The target is a bacterial core-binding (CB) domain-containing protein: MKRFESFLAPLMEEFLTYRESQGYVLKNYKAKLQRFDDYLVENGKDSGLLDSAFFLEMRTNLKMEPVSVNITLSAVRNFFQFLVRRGYYQSNPFEMFHQ

The starting nanobody, numbered sequentially along its chain, is: QVQLQESGGGLVQPGGSLRLSCAASGTSARLDNVGWYRQAPGKERELVASISRRGGTAYAESVEGRFTISRDNVKNTLYLQMNSLKPEDTAMYYCRDFDRNSWGQGTQVTVSS

Co-folded model of the target and the binder:
């Protein structure tokens, strides 16, 4: 499994460290965040705050089965909730995706 | 082994500017995935800004638009340009190499009239 390389990589490592400290198994979360990290790199996103419009576009551009897209987006939403809790974002860009 | 040394901290009035530097030295002093953290009294250490190997940057929302992270790969030095400083920016600032999990000793920034 390759390491995170996007501009959010340090925060992804913080998130995974936090989840491990809470007793969660990391393997599936790391794989899903890796897909997000790859998307950021492949689409040239290298700075700034990500907003809801970005994630709407990402949902349509991910080339994978719908169930896999949903699982990946769920992991990413949890990552951004962690970022809000830690003060890196004021609000979760996935708020409009809550069902 | 890499060693990181911060400099450029000090006392400054609100609205002022400072430029922090983090010089890397050692057998492999290349700075790839690096960033700045800060710790104010009574608070947890927090990421302020980071720059990835590919040049991508991330900032805490509290400093977005005021702070600029940059890296000089010739000098193996990481910078943080801090403008429009506020009392809330008062903290010990640390540089970190994420790949080596190495930290500098810190440089104090105090914003006070």
């Amino acid at each position: 499994m390759k390491r995170f390389e996007s501009f959010l990589a340090p925060l992804m490592e913080e998130f995974l460290t936090y989840r491990e400290s809470q007793g969660y198994v990391l393997k599936n979360y790391k794989a899903k965040l890796q897909r997000f990290d790859d998307y950021l790199v492949e689409n040239g996103k290298d700075s700034g705050l990500l907003d809801s419009a970005f994630f709407l576009e990402m949902r349509t551009n991910l080339k994978m089965e719908p169930v896999s897209v949903n699982i990946t987006l769920s992991a990413v939403r949890n990552f951004f909730q962690f970022l809000v809790r830690r003060g890196y974002y004021q609000s979760n860009p996935f708020e409009m995706f809550h069902q | 082994q890499v060693q990181l040394q911060e400099s450029g901290g000090g006392l400054v009035q609100p609205g002022g500017s400072l430029r922090l530097s983090c010089a890397a030295s050692g057998t492999s002093a290349r700075l790839d995935n690096v960033g700045w953290y800060r710790q104010a009294p009574g608070k947890e250490r927090e990421l302020v800004a980071s720059i990835s190997r590919r040049g991508g940057t991330a900032y805490a929302e509290s400093v977005e638009g005021r702070f600029t992270i940059s890296r000089d790969n010739v000098k193996n030095t990481l910078y943080l340009q801090m403008n429009s400083l506020k009392p809330e920016d008062t903290a010990m600032y640390y540089c970190r190499d994420f790949d080596r999990n190495s930290w500098g000793q810190g440089t104090q920034v105090t914003v006070s009239s």

Every structure here is a prediction, and every outcome is computed from those structures rather than measured.

What does T57→I do in the binder's CDR2, where the threonine has no known partners because the starting design cannot be placed reliably on the target?

The variant ranks about the same, and the starting design remains the running best. Exchanging a hydroxyl for a larger hydrocarbon group leaves the placement just as uncertain.

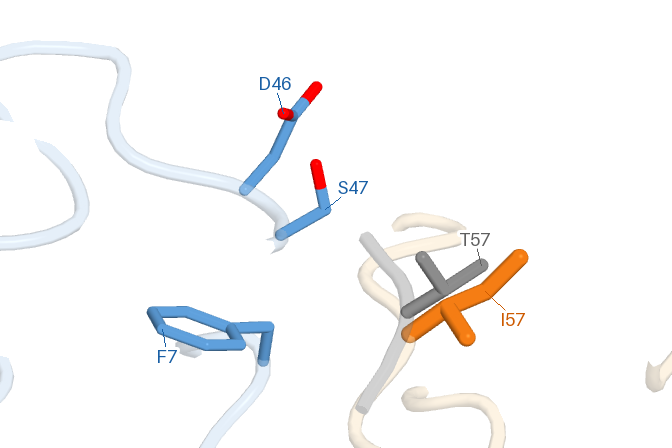
T57→I is shown with target F7, D46 and S47, with the old side chain in gray, the new one in orange and target residues in blue. These views use one predicted model apiece and draw its polar contacts as dashes; the text goes by what most predictions agree on, which may be fewer bonds.

How does G56→I fare, one position earlier in CDR2, where the glycine's contacts are also unknown?

It ranks worse and is dropped. The binding mode stays unresolved, so contacts offer no explanation, though a branched side chain may restrict a loop that relies on glycine's flexibility.

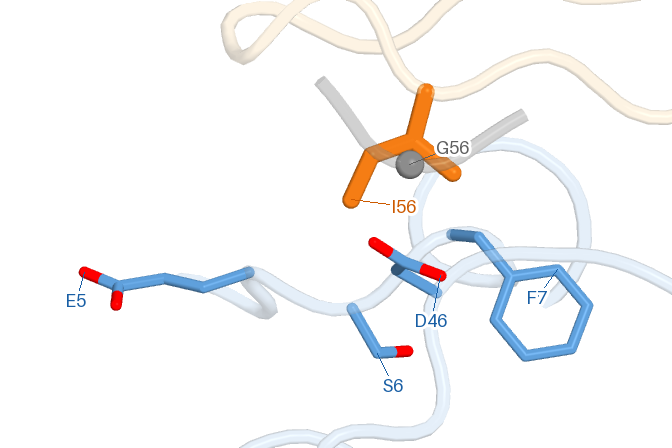
G56→I is shown with target E5, S6, F7 and D46.

What happens when R54→W puts a large aromatic ring in place of a CDR2 arginine with no established partners?

The result ranks worse, so arginine stays. Tryptophan brings no dependable placement. Losing the positive charge could matter, but that is only an inference.

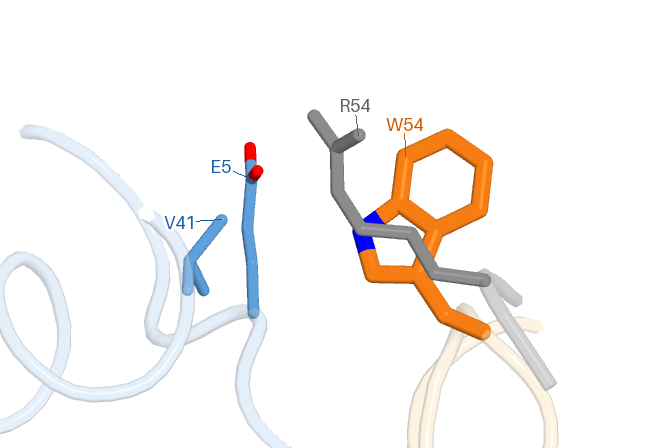
R54→W is shown with target E5 and V41.

And S52→D, which gives a negative charge to a small CDR2 residue whose contacts are unresolved?

This variant ranks worse than the starting design and is set aside. Its position on the target is still in doubt, so it is unclear whether charge or added size is responsible.

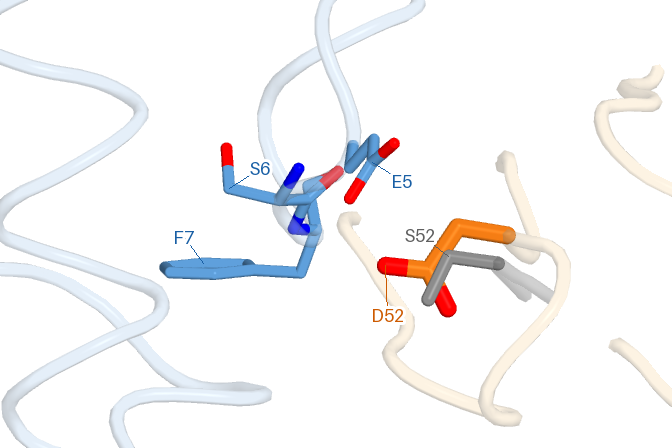
S52→D is shown with target E5, S6 and F7.

What comes of A58→L, which enlarges a CDR2 alanine that has no identifiable partners?

The ranking hardly moves, and the running best is unchanged. Leucine offers more hydrophobic surface, but the nanobody still finds no well-defined place on the target.

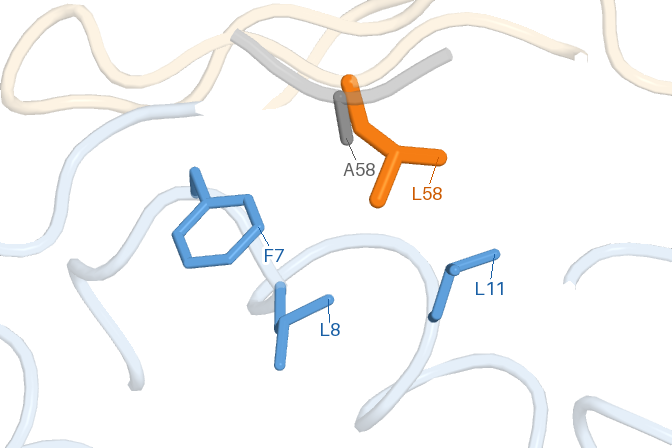
A58→L is shown with target F7, L8 and L11.

How does R54→Y compare, giving the same unplaced CDR2 arginine's position to a ring that carries a hydroxyl?

It ranks worse, and the complex remains uncertain. With both aromatic replacements rejected, this position may prefer a flexible, positively charged side chain.

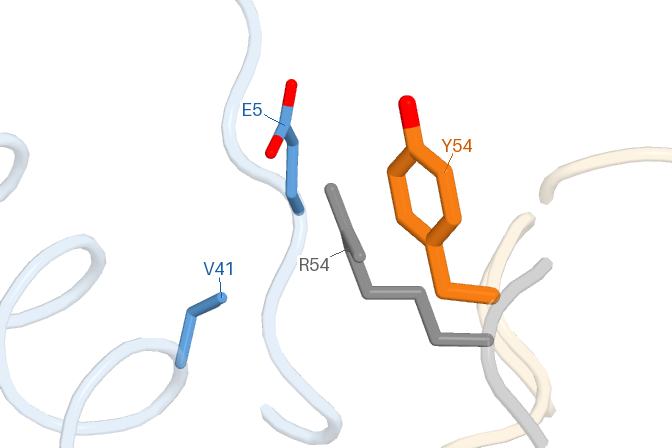
R54→Y is shown with target E5 and V41.

What about A58→F, which puts a benzene ring on the CDR2 alanine whose partners are unknown?

The variant ranks better and becomes the running best. The nanobody now has a credible placement, with F58 resting against target L11 in a helix and Y88 in a loop. Since leucine made no difference here, the reach or flat face of the ring probably matters beyond hydrophobicity alone.

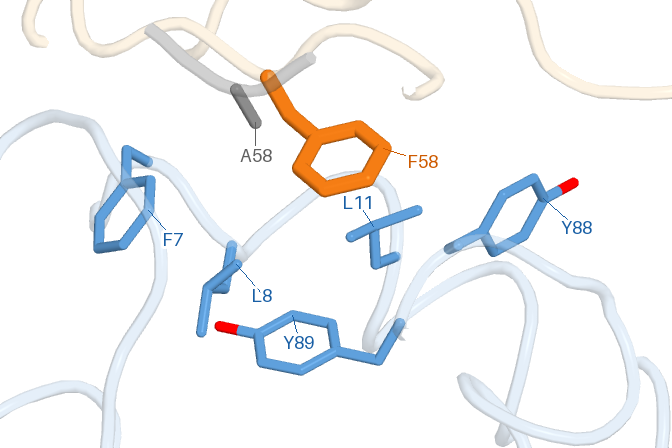
A58→F is shown with target F7, L8, L11, Y88 and Y89.

What does F58→W do to the CDR2 ring that lies against target L11 and Y88?

The two rank about equally, so phenylalanine is kept. Tryptophan meets the same target residues, suggesting that the patch accepts a larger ring but has little more to offer it.

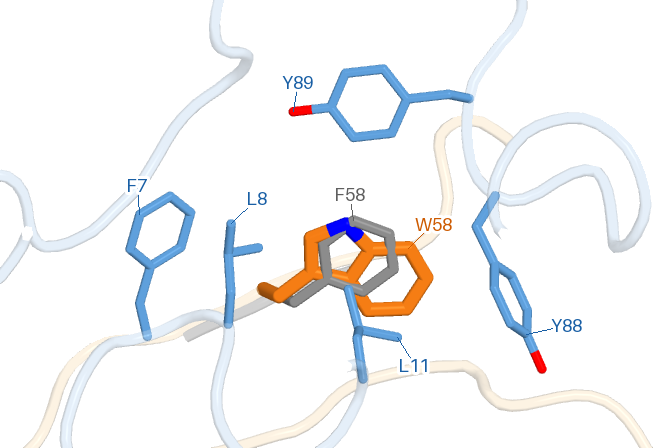
F58→W is shown with target F7, L8, L11, Y88 and Y89.

How does D99→T play out in CDR3, where the aspartate forms a salt bridge with target R3 and sits near the like charge of target E13?

It ranks far better and joins F58 in the running best. T99 hydrogen-bonds to E13 through both its side chain and its backbone. Elsewhere, binder N33 gains contact with target P10 and a hydrogen bond to E13, and binder F98 reaches target E14. Binder L47 loses its contact with target L11 and its backbone hydrogen bond to Y88. Replacing a repelling charge with a hydrogen-bond donor probably lets the loops settle against the acidic helix, outweighing both the salt bridge and the L47 contacts.

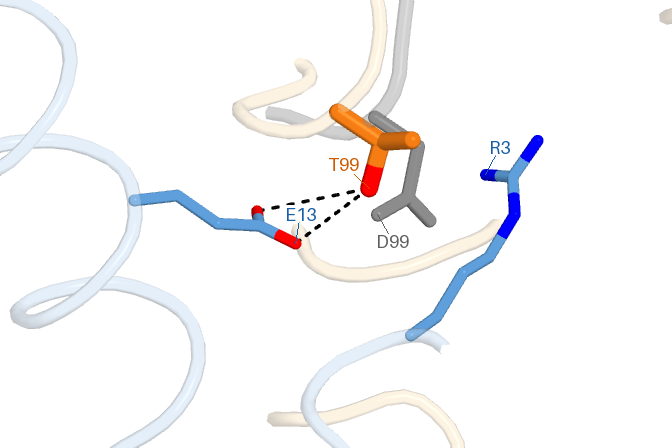
D99→T is shown with target R3 and E13.

What follows from G56→D, at a CDR2 glycine that only grazes target F7 and D46?

This variant ranks far worse and is discarded. The nanobody can no longer be placed reliably. Repulsion from target D46 may contribute, but uncharged isoleucine also fared poorly, so limited room or a need for glycine's backbone freedom is the likelier shared cause.

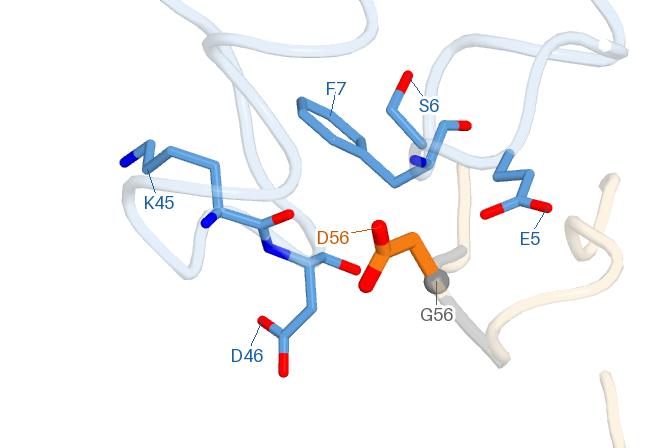
G56→D, laid onto the earlier design's pose, is shown with target E5, S6, F7, K45 and D46.

What is the effect of N33→S in CDR1, where asparagine lies against target P10 and E13 and hydrogen-bonds to E13 and the backbone of F4?

The serine version ranks worse, so N33 is retained. S33 only brushes target A9 and P10. In CDR3, F98 loses target E14, and T99 loses its hydrogen bonds to E13. Serine seems too short to bridge the target's loop and helix as the amide does, and that bridge may also steady CDR3.

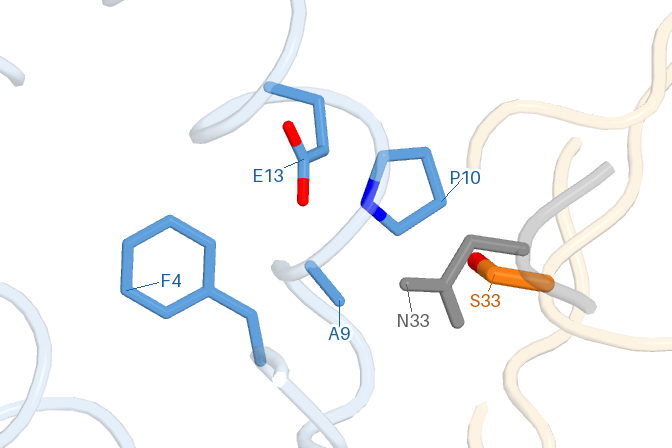
N33→S is shown with target F4, A9, P10 and E13.

Where does S52→R lead, given that this CDR2 serine hydrogen-bonds to the backbone of target E5 and S6?

It ranks worse and is not carried forward. The arginine lies along target S6 and F7 without those bonds, and the nanobody shifts. Binder E46 and L47 pick up contacts with target Y88, and L47 also with L11. However, binder N33 loses P10 and its hydrogen bond to E13, while binder Y37 loses its bond to target E14. As both charged replacements rank worse, a small neutral hydroxyl probably fits best this close to the target's backbone.

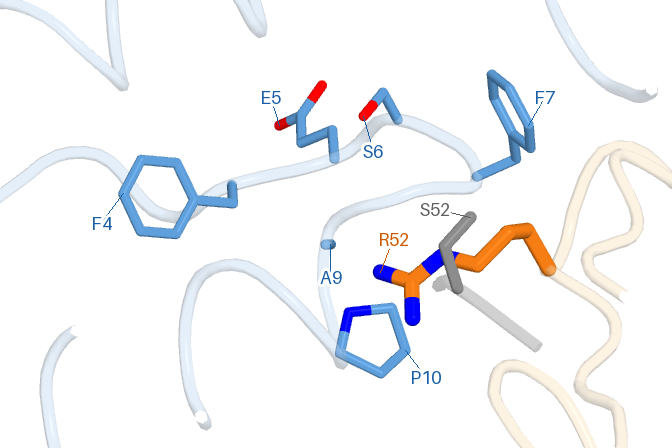
S52→R is shown with target F4, E5, S6, F7, A9 and P10.

How does the design respond to F98→T, at a CDR3 ring that rests on target P10 and E14?

The variant ranks better, and the running best now carries F58, T98 and T99. T98 keeps the contact with P10 and adds a hydrogen bond to target E13. In the framework, Y37 now lies against target E14, and L47 recovers L11 and its backbone bond to Y88. A small polar residue probably suits this acidic surface and leaves room for the framework to approach.

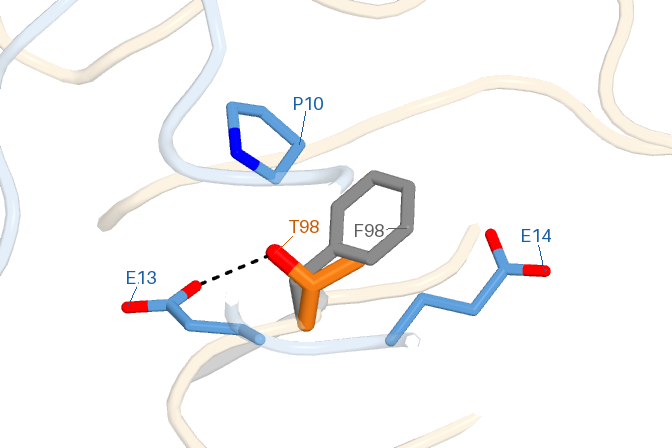
F98→T is shown with target P10, E13 and E14.

What does R30→G change in CDR1, where the arginine makes no lasting contact with the target?

The ranking is essentially unchanged, and R30 stays. Glycine finds no steady partner either, consistent with a position outside the interface.

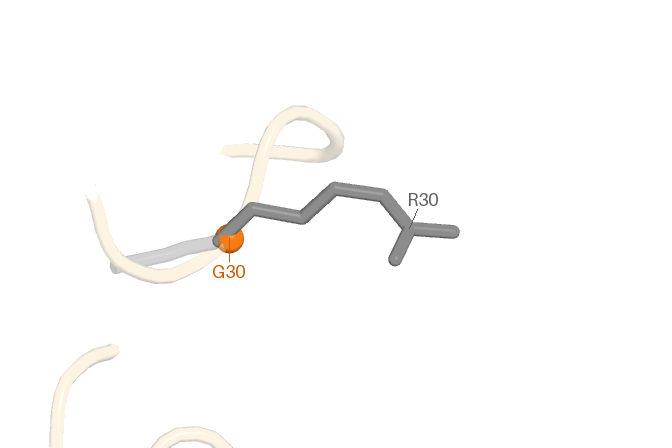
R30→G is shown with no target residue close enough to be drawn.

What about S50→A, which takes the hydroxyl from a CDR2 serine touching target P10?

It ranks level with the running best, which keeps its serine. Alanine touches P10 as well, so the hydroxyl appears to add little to this contact.

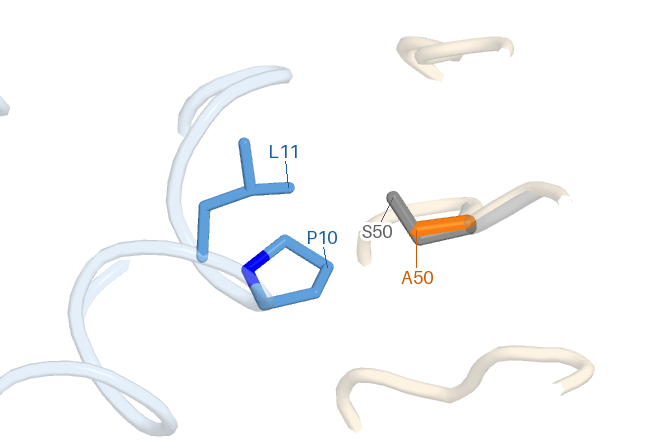
S50→A is shown with target P10 and L11.

What results from T98→W, at the CDR3 threonine that touches target P10 and hydrogen-bonds to E13?

The variant ranks far worse, and threonine is kept. W98 lies against P10 and E13 but lacks the hydrogen bond. Binder N33 loses its contacts with both residues and its bond to the backbone of target F4. The bulky ring probably crowds N33 out, which fits the order of preference here: threonine, then phenylalanine, then tryptophan.

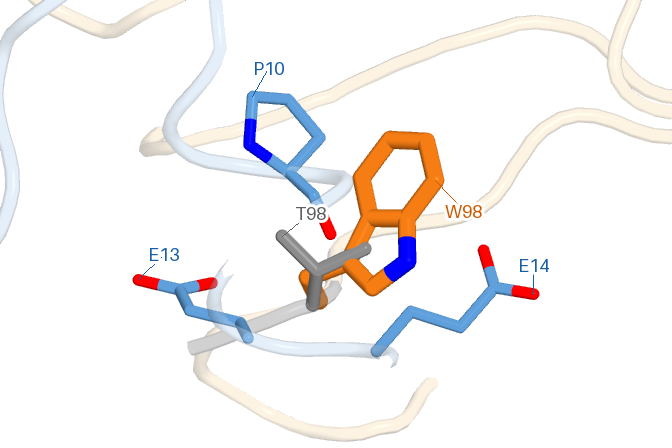
T98→W is shown with target P10, E13 and E14.

The best design overall carries A58→F/F98→T/D99→T, ranks far better than the start and has a confidently predicted interface: QVQLQESGGGLVQPGGSLRLSCAASGTSARLDNVGWYRQAPGKERELVASISRRGGTFYAESVEGRFTISRDNVKNTLYLQMNSLKPEDTAMYYCRDTTRNSWGQGTQVTVSS

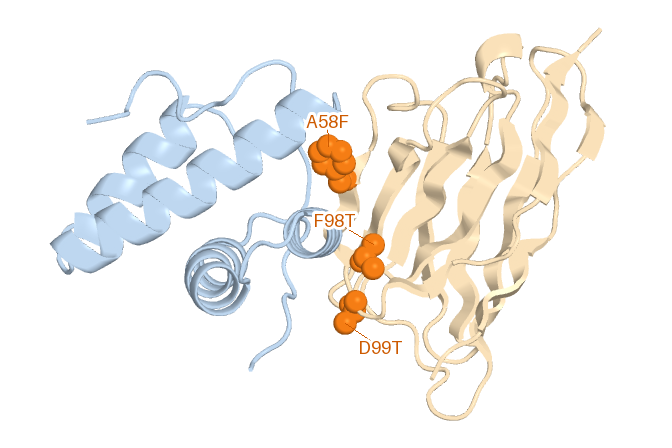
The whole final complex is shown with the target in pale blue, the binder in pale orange and the side chains that differ from the start as orange spheres.

So what does this target want from a binder?

The predictions favor an aromatic ring at binder position 58, where phenylalanine meets target L11, Y88 and Y89, with binder L47 sharing L11 and Y88. Beside the helix bearing target P10 and E13, they favor compact, neutral hydrogen-bonding side chains: threonine at binder positions 98 and 99, and asparagine at 33. Binder Y37 adds a hydrogen bond to target E14.

In CDR2, the models prefer serine at 52 to bond with the backbone of target E5 and S6, glycine at 56, and arginine at 54, which forms a salt bridge with E5 in the final design. Binder positions 30, 50 and 57 tolerate the replacements tried, and T57 bonds to target D46 through its backbone. Binder D32 pairs with target R3 and binder E61 with target Q90, though neither is tested by mutation.

The predictions argue against a negative charge at binder position 99, large rings at 98 or 54, charged residues at 52, isoleucine or aspartate at 56, and shortening N33 to serine.